The starting design was an antibody Fv modelled against a DUF1871 domain-containing protein from Bacillales. Every structure and effect described here is computational, with predictions rather than assays deciding each outcome.

Target sequence: MNTAEMNTQLVLLLKKWDPFKVGPNHYDTEIADVIQATHSTEDSKHLAGAIQHIYEFSFEEFIPFIHCEVIAEKLLHIKNQASCSL

Starting design: VH: EVQLQQSGAELARPGASVKLSCKASGYSLTDRSMQWVKQRPGQGLEWIGAIRPKKGLTRYIQNFKGKATLTADKSSSTAYMQLSSLASEDSAVYYCARRIMTGNGFAIKYWGQGTSVTVSS VL: DIVMTQSPASLSMAIGEKVTIRCITSTDINGRLNWYQQKPGEPPKLLISEASIRQPGVPSRFSSSGYGTDFVFTIENMLSEDVADYYCLQNITTPRTFGGGTKLEIK

Numbering runs sequentially along each chain. Antibody residues are marked heavy or light, and unmarked residues are the target's.

The antibody sat over a helix end and the following loop, Glu56 to Phe62. Heavy Arg32, Ser33 and Arg99 converged on Glu60, heavy Arg59 paired with Glu61, and heavy Lys55 reached Glu30. Heavy loops covered Phe57 and Phe59, while the light chain met Phe62.

## Variant 1

Heavy Ser33His + Met101Leu replaced a serine hydrogen-bonded to Glu60 and a methionine resting against Phe57. The short version was that binding likely improved, making this the current lead. Heavy His33 bonded to the Ser58 backbone and lay against Phe59 and Glu60, while heavy Leu101 still covered Phe57. Heavy Arg52 took over Glu30 from heavy Lys55. Either substitution could have been responsible.

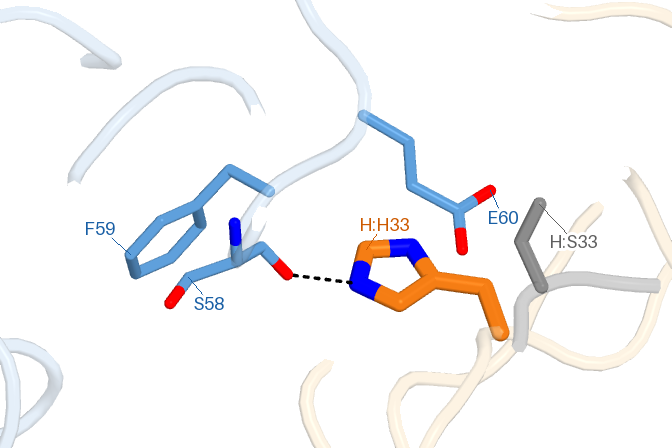
Heavy Ser33His beside Ser58, Phe59 and Glu60, with the old side chain gray, the new one orange and target residues blue. Here and below, any dashes link polar atoms that lie close in one sampled model; the discussion ignores those that don't recur across predictions.

## Variant 2

Heavy Arg59Leu + Phe106Arg removed a salt bridge to Glu61 and a ring lying against Glu56 and Glu60. Following these substitutions, predicted binding was far weaker. No reliable pose emerged, so the cost of losing either the charge pair or the ring could only be suspected.

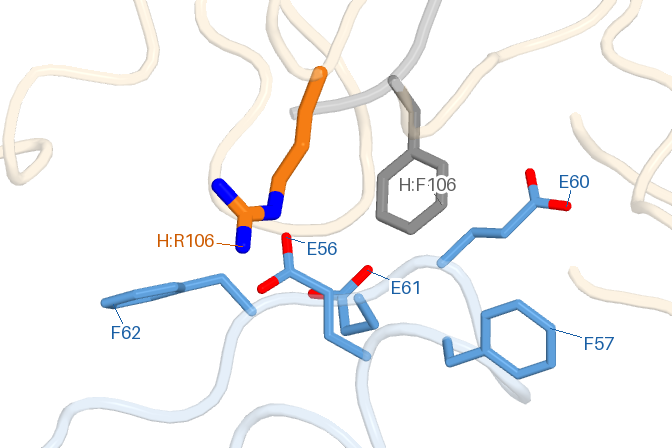
Heavy Phe106Arg with target residues Glu56, Phe57, Glu60, Glu61 and Phe62.

## Variant 3

Heavy Phe106His + light Arg96His changed that same ring and an arginine holding Glu61 and the Glu60 backbone. Predicted recognition was poorer than in the current lead. Heavy His106 bonded to the Glu56 backbone and light His96 to Glu60, but a salt bridge to Glu61 disappeared. Mostly neutral histidine may have been a poor stand-in for arginine beside these acids.

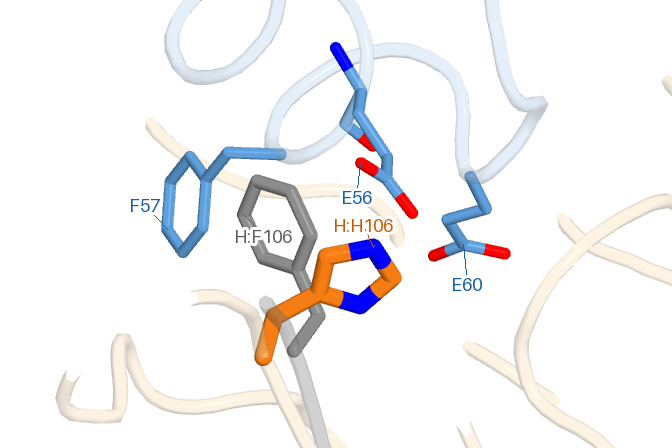
Heavy Phe106His near Glu56, Phe57 and Glu60, with the old binder laid onto the new pose.

## Variant 4

Heavy Lys54His + heavy Phe106Asp + light Arg96His altered the same pair plus a lysine hydrogen-bonded to Thr29. The expected effect on affinity was strongly detrimental. Heavy Asp106 only grazed Phe57, and heavy Arg32 lost its hold on Phe57 and Glu60. A carboxylate near Glu56 and Glu60 was plausibly repelled, although the lysine change may also have mattered.

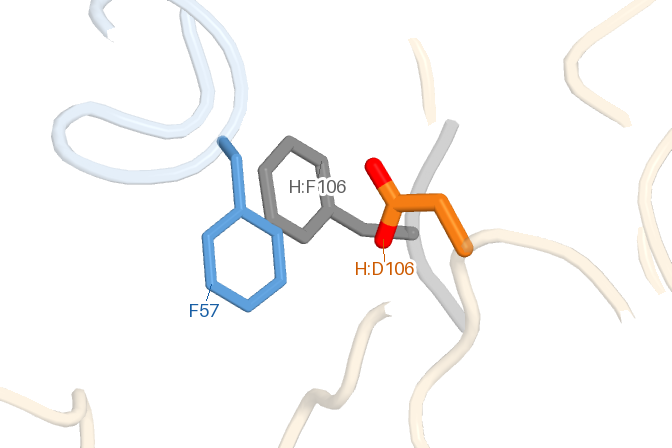
Heavy Phe106Asp near Phe57, with the old binder laid onto the new pose.

## Variant 5

Heavy Leu57Phe + heavy Arg59Asn + light Ile92Tyr replaced a leucine nestled against Val22, His26 and Phe59, the arginine paired with Glu61, and an isoleucine brushing Glu61 and Phe62. In short, binding was likely much worse. The complex could not be modelled convincingly, leaving crowding by the rings and loss of charge as possible causes.

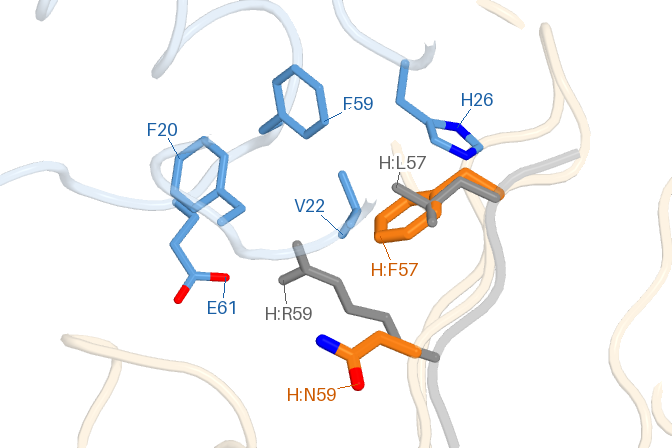
Heavy Leu57Phe and Arg59Asn with Phe20, Val22, His26, Phe59 and Glu61.

## Variant 6

Heavy His33Glu + heavy Arg59Tyr + light Asn91Met changed the histidine spanning Ser58 to Glu60, the Glu61 partner, and an asparagine at the edge of Phe62. This antibody was predicted to bind far more weakly, and its placement was uncertain. Adding an acid beside Glu60 while removing a base beside Glu61 probably worked against this negatively charged loop.

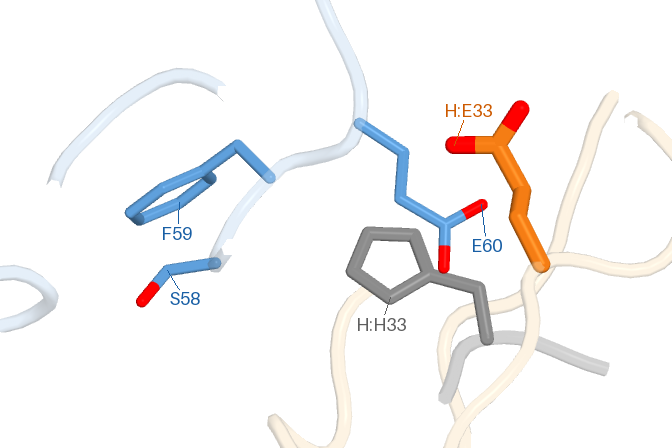
Heavy His33Glu with Ser58, Phe59 and Glu60.

## Variant 7

Heavy Arg52Gly + light Asn91Thr + light Arg96Glu replaced an arginine touching His26, Glu30 and Phe59, the peripheral asparagine, and the arginine at Glu60 and Glu61. Modelled recognition fell far below that of the current lead. Without a trustworthy pose, charge reversal beside the glutamates and a gap over Phe59 remained only plausible explanations.

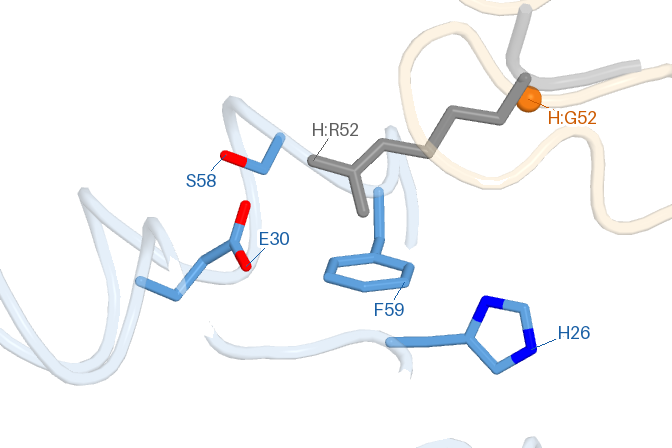
Heavy Arg52Gly with His26, Glu30, Ser58 and Phe59, the variant laid onto the earlier design's pose.

## Variant 8

Heavy His33Ser + Arg52Phe restored the original serine in place of the histidine along Ser58 to Glu60, and removed the arginine paired with Glu30. The expected effect on affinity was beneficial, and this became the current lead. Heavy Phe52 lay against Phe59 and Glu60, heavy Ser33 again bonded to Glu60, and heavy Lys55 reclaimed Glu30. Aromatic packing had apparently been gained while a neighbour covered the charge.

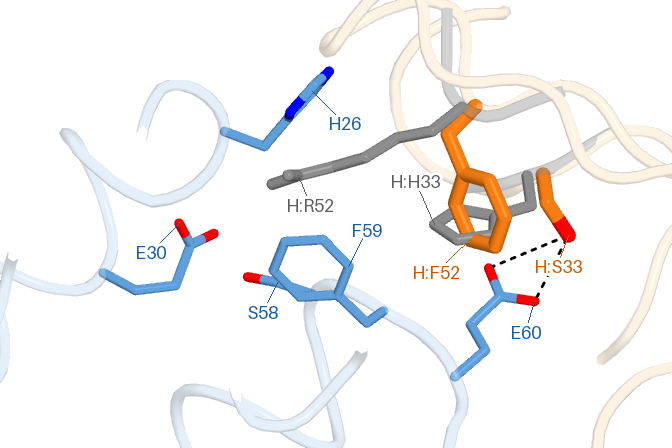
Heavy Arg52Phe and His33Ser with His26, Glu30, Ser58, Phe59 and Glu60.

## Variant 9

Heavy Thr58Ala + heavy Ile108Met + light Asn30Tyr changed residues with no stable target contact in the current lead. The short version was likely better binding, so all were carried forward. Light Tyr30 reached Phe62, and light Ile92 settled against it with a backbone hydrogen bond. Covering this ring was a plausible benefit, though the heavy substitutions, still out of contact, could have acted indirectly.

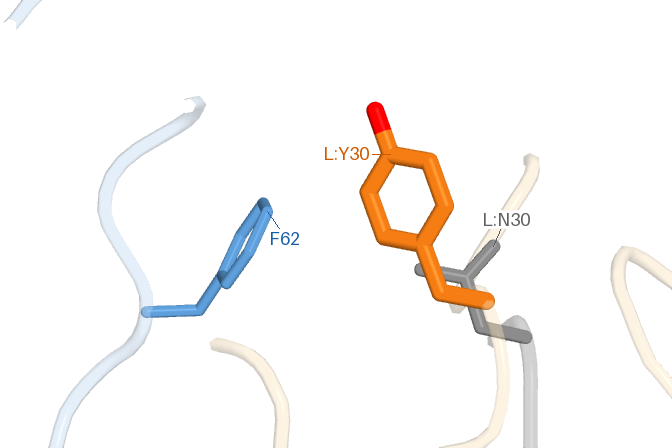
Light Asn30Tyr beside Phe62.

## Variant 10

Heavy Arg32Gly + heavy Arg99Asn + light Ile53Arg removed both arginines salt-bridged to Glu60, the first also touching Phe57, and changed a noncontacting isoleucine. The antibody was predicted to bind about as strongly as before, and the current lead stood. Heavy Asn99 hydrogen-bonded to Glu60, heavy Gly32 scarcely reached it, and light Arg53 found no partner. Neutral hydrogen bonds apparently could serve Glu60 about as well.

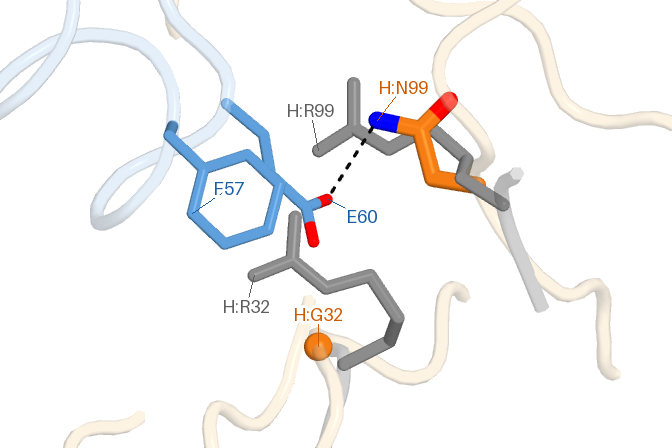
Heavy Arg32Gly and Arg99Asn with Phe57 and Glu60.

## Variant 11

Heavy Ser33Gly + Phe52Tyr + Lys55Arg altered the serine bonded to Glu60, the ring on Phe59 and Glu60, and the lysine at His26, Glu30 and Phe59. Predicted recognition was much poorer than in the current lead. Heavy Arg55 preserved the lysine's contacts, but heavy Gly33 lost Glu60, and heavy Tyr52 and Leu57 both left Phe59. Those losses seemed the likelier cause.

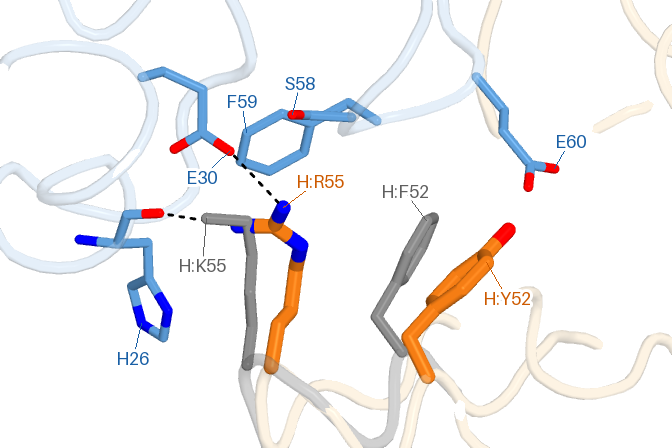
Heavy Lys55Arg and Phe52Tyr with His26, Glu30, Ser58, Phe59 and Glu60.

## Variant 12

Heavy Arg32Trp + Ser33Tyr + Phe52Arg replaced an arginine, a serine and a phenylalanine that all touched Glu60. The expected effect on affinity was severely detrimental. Heavy Trp32 lay on Phe57, and heavy Tyr33 and Arg52 bonded to Ser58, but none hydrogen-bonded to Glu60. Together with lost packing on Phe59, this probably outweighed the new contacts.

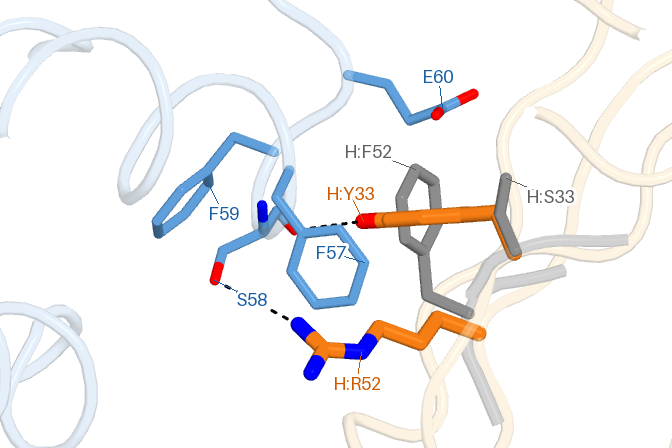
Heavy Ser33Tyr and Phe52Arg with Phe57, Ser58, Phe59 and Glu60, the old binder laid onto the new pose.

## Variant 13

Heavy Phe52Leu + heavy Phe106Tyr + light Arg32Ala changed the rings flanking Glu60 and an arginine that paired with Glu56 and covered Phe62. In brief, much worse binding was likely. Heavy Leu52 kept only Phe59, heavy Tyr106 kept only Glu60, and light Ala32 lost contact. The damage may have been spread across the site.

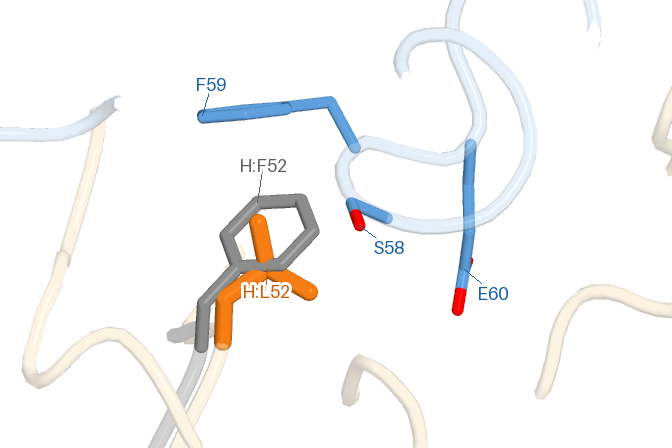
Heavy Phe52Leu with Ser58, Phe59 and Glu60.

## Variant 14

Heavy Leu29Ile + heavy Arg99Asn + light Thr94Tyr replaced a noncontacting leucine, an arginine paired with Glu60, and a threonine bonded to Glu61. Following these substitutions, predicted binding was stronger, and this became the current lead. Heavy Asn99 and light Tyr94 both hydrogen-bonded to Glu60, with the tyrosine ring lying along Glu60 and Glu61. Since the asparagine had appeared in variant 10 without net gain, the tyrosine was a tempting but unproven explanation.

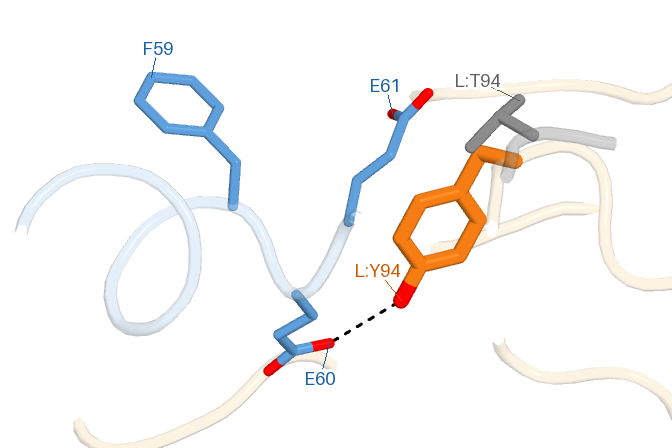
Light Thr94Tyr with Phe59, Glu60 and Glu61.

## Variant 15

Heavy Asn99Leu + light Tyr94Arg replaced both of those hydrogen-bond donors to Glu60. Modelled recognition was poorer than in the current lead. Heavy Leu99 merely rested against Glu60, while light Arg94 turned to Glu61 and the Phe20 backbone. The added salt bridge apparently did not make up for leaving Glu60 with fewer polar partners.

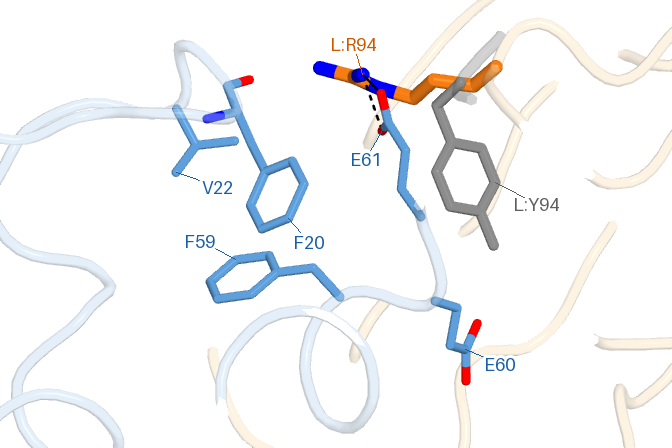
Light Tyr94Arg with Phe20, Val22, Phe59, Glu60 and Glu61.

## Variant 16

Heavy Leu57Val + light Tyr94Arg shortened the leucine on Val22, His26 and Phe59 and replaced the tyrosine along Glu60 and Glu61. The expected effect on affinity was strongly detrimental. Light Arg94 again paired with Glu61 instead of bonding to Glu60, and heavy Val57 no longer reached Phe59. Both losses plausibly contributed.

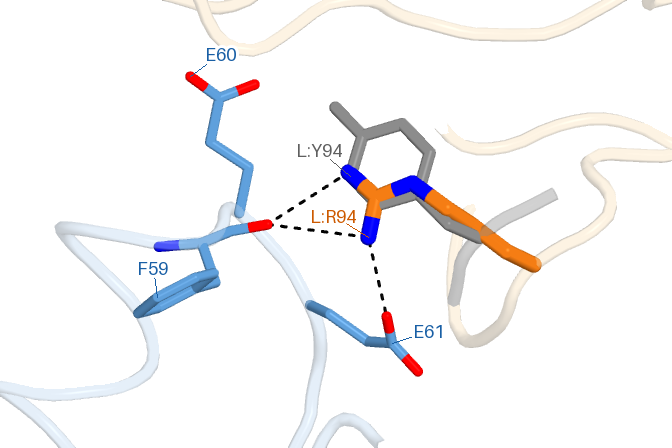
Light Tyr94Arg with Phe59, Glu60 and Glu61.

## The final design and the target's preferences

Variant 14 was the best overall, with a confidently modelled interface and far better predicted binding than the start. It carried heavy Leu29Ile + Arg52Phe + Thr58Ala + Arg99Asn + Met101Leu + Ile108Met and light Asn30Tyr + Thr94Tyr.

Final design: VH: EVQLQQSGAELARPGASVKLSCKASGYSITDRSMQWVKQRPGQGLEWIGAIFPKKGLARYIQNFKGKATLTADKSSSTAYMQLSSLASEDSAVYYCARNILTGNGFAMKYWGQGTSVTVSS VL: DIVMTQSPASLSMAIGEKVTIRCITSTDIYGRLNWYQQKPGEPPKLLISEASIRQPGVPSRFSSSGYGTDFVFTIENMLSEDVADYYCLQNITYPRTFGGGTKLEIK

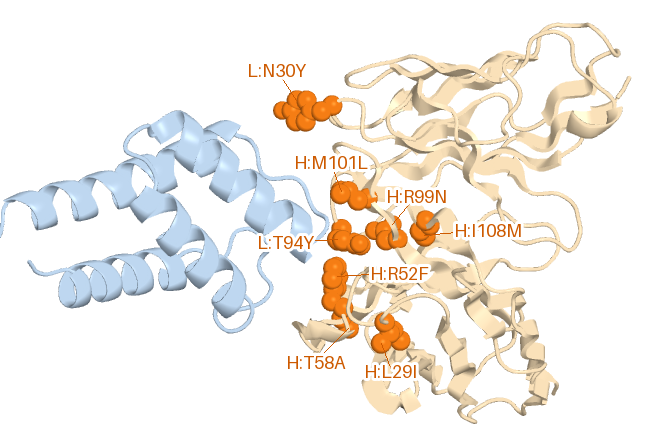
The whole final complex, with the target pale blue, the binder pale orange and side chains that differ from the start as orange spheres.

Because substitutions always came in groups, preferences at single positions remain inferences. The predictions favored surrounding Glu60 with hydrogen-bond donors, notably heavy Ser33, heavy Asn99 and light Tyr94, while its salt bridges seemed dispensable. They favored hydrophobic cover for the target's rings: heavy Phe52 and Leu57 on Phe59, heavy Leu101 and Phe106 on Phe57, and light Tyr30 and Ile92 on Phe62.

They also favored keeping heavy Arg59 at Glu61, light Arg32 at Glu56, light Arg96 on the Glu60 backbone, and a base such as heavy Lys55 at Glu30. They argued against placing acids near the glutamates, uncovering Phe59, replacing heavy Phe106, or trading light Tyr94 for another positive charge.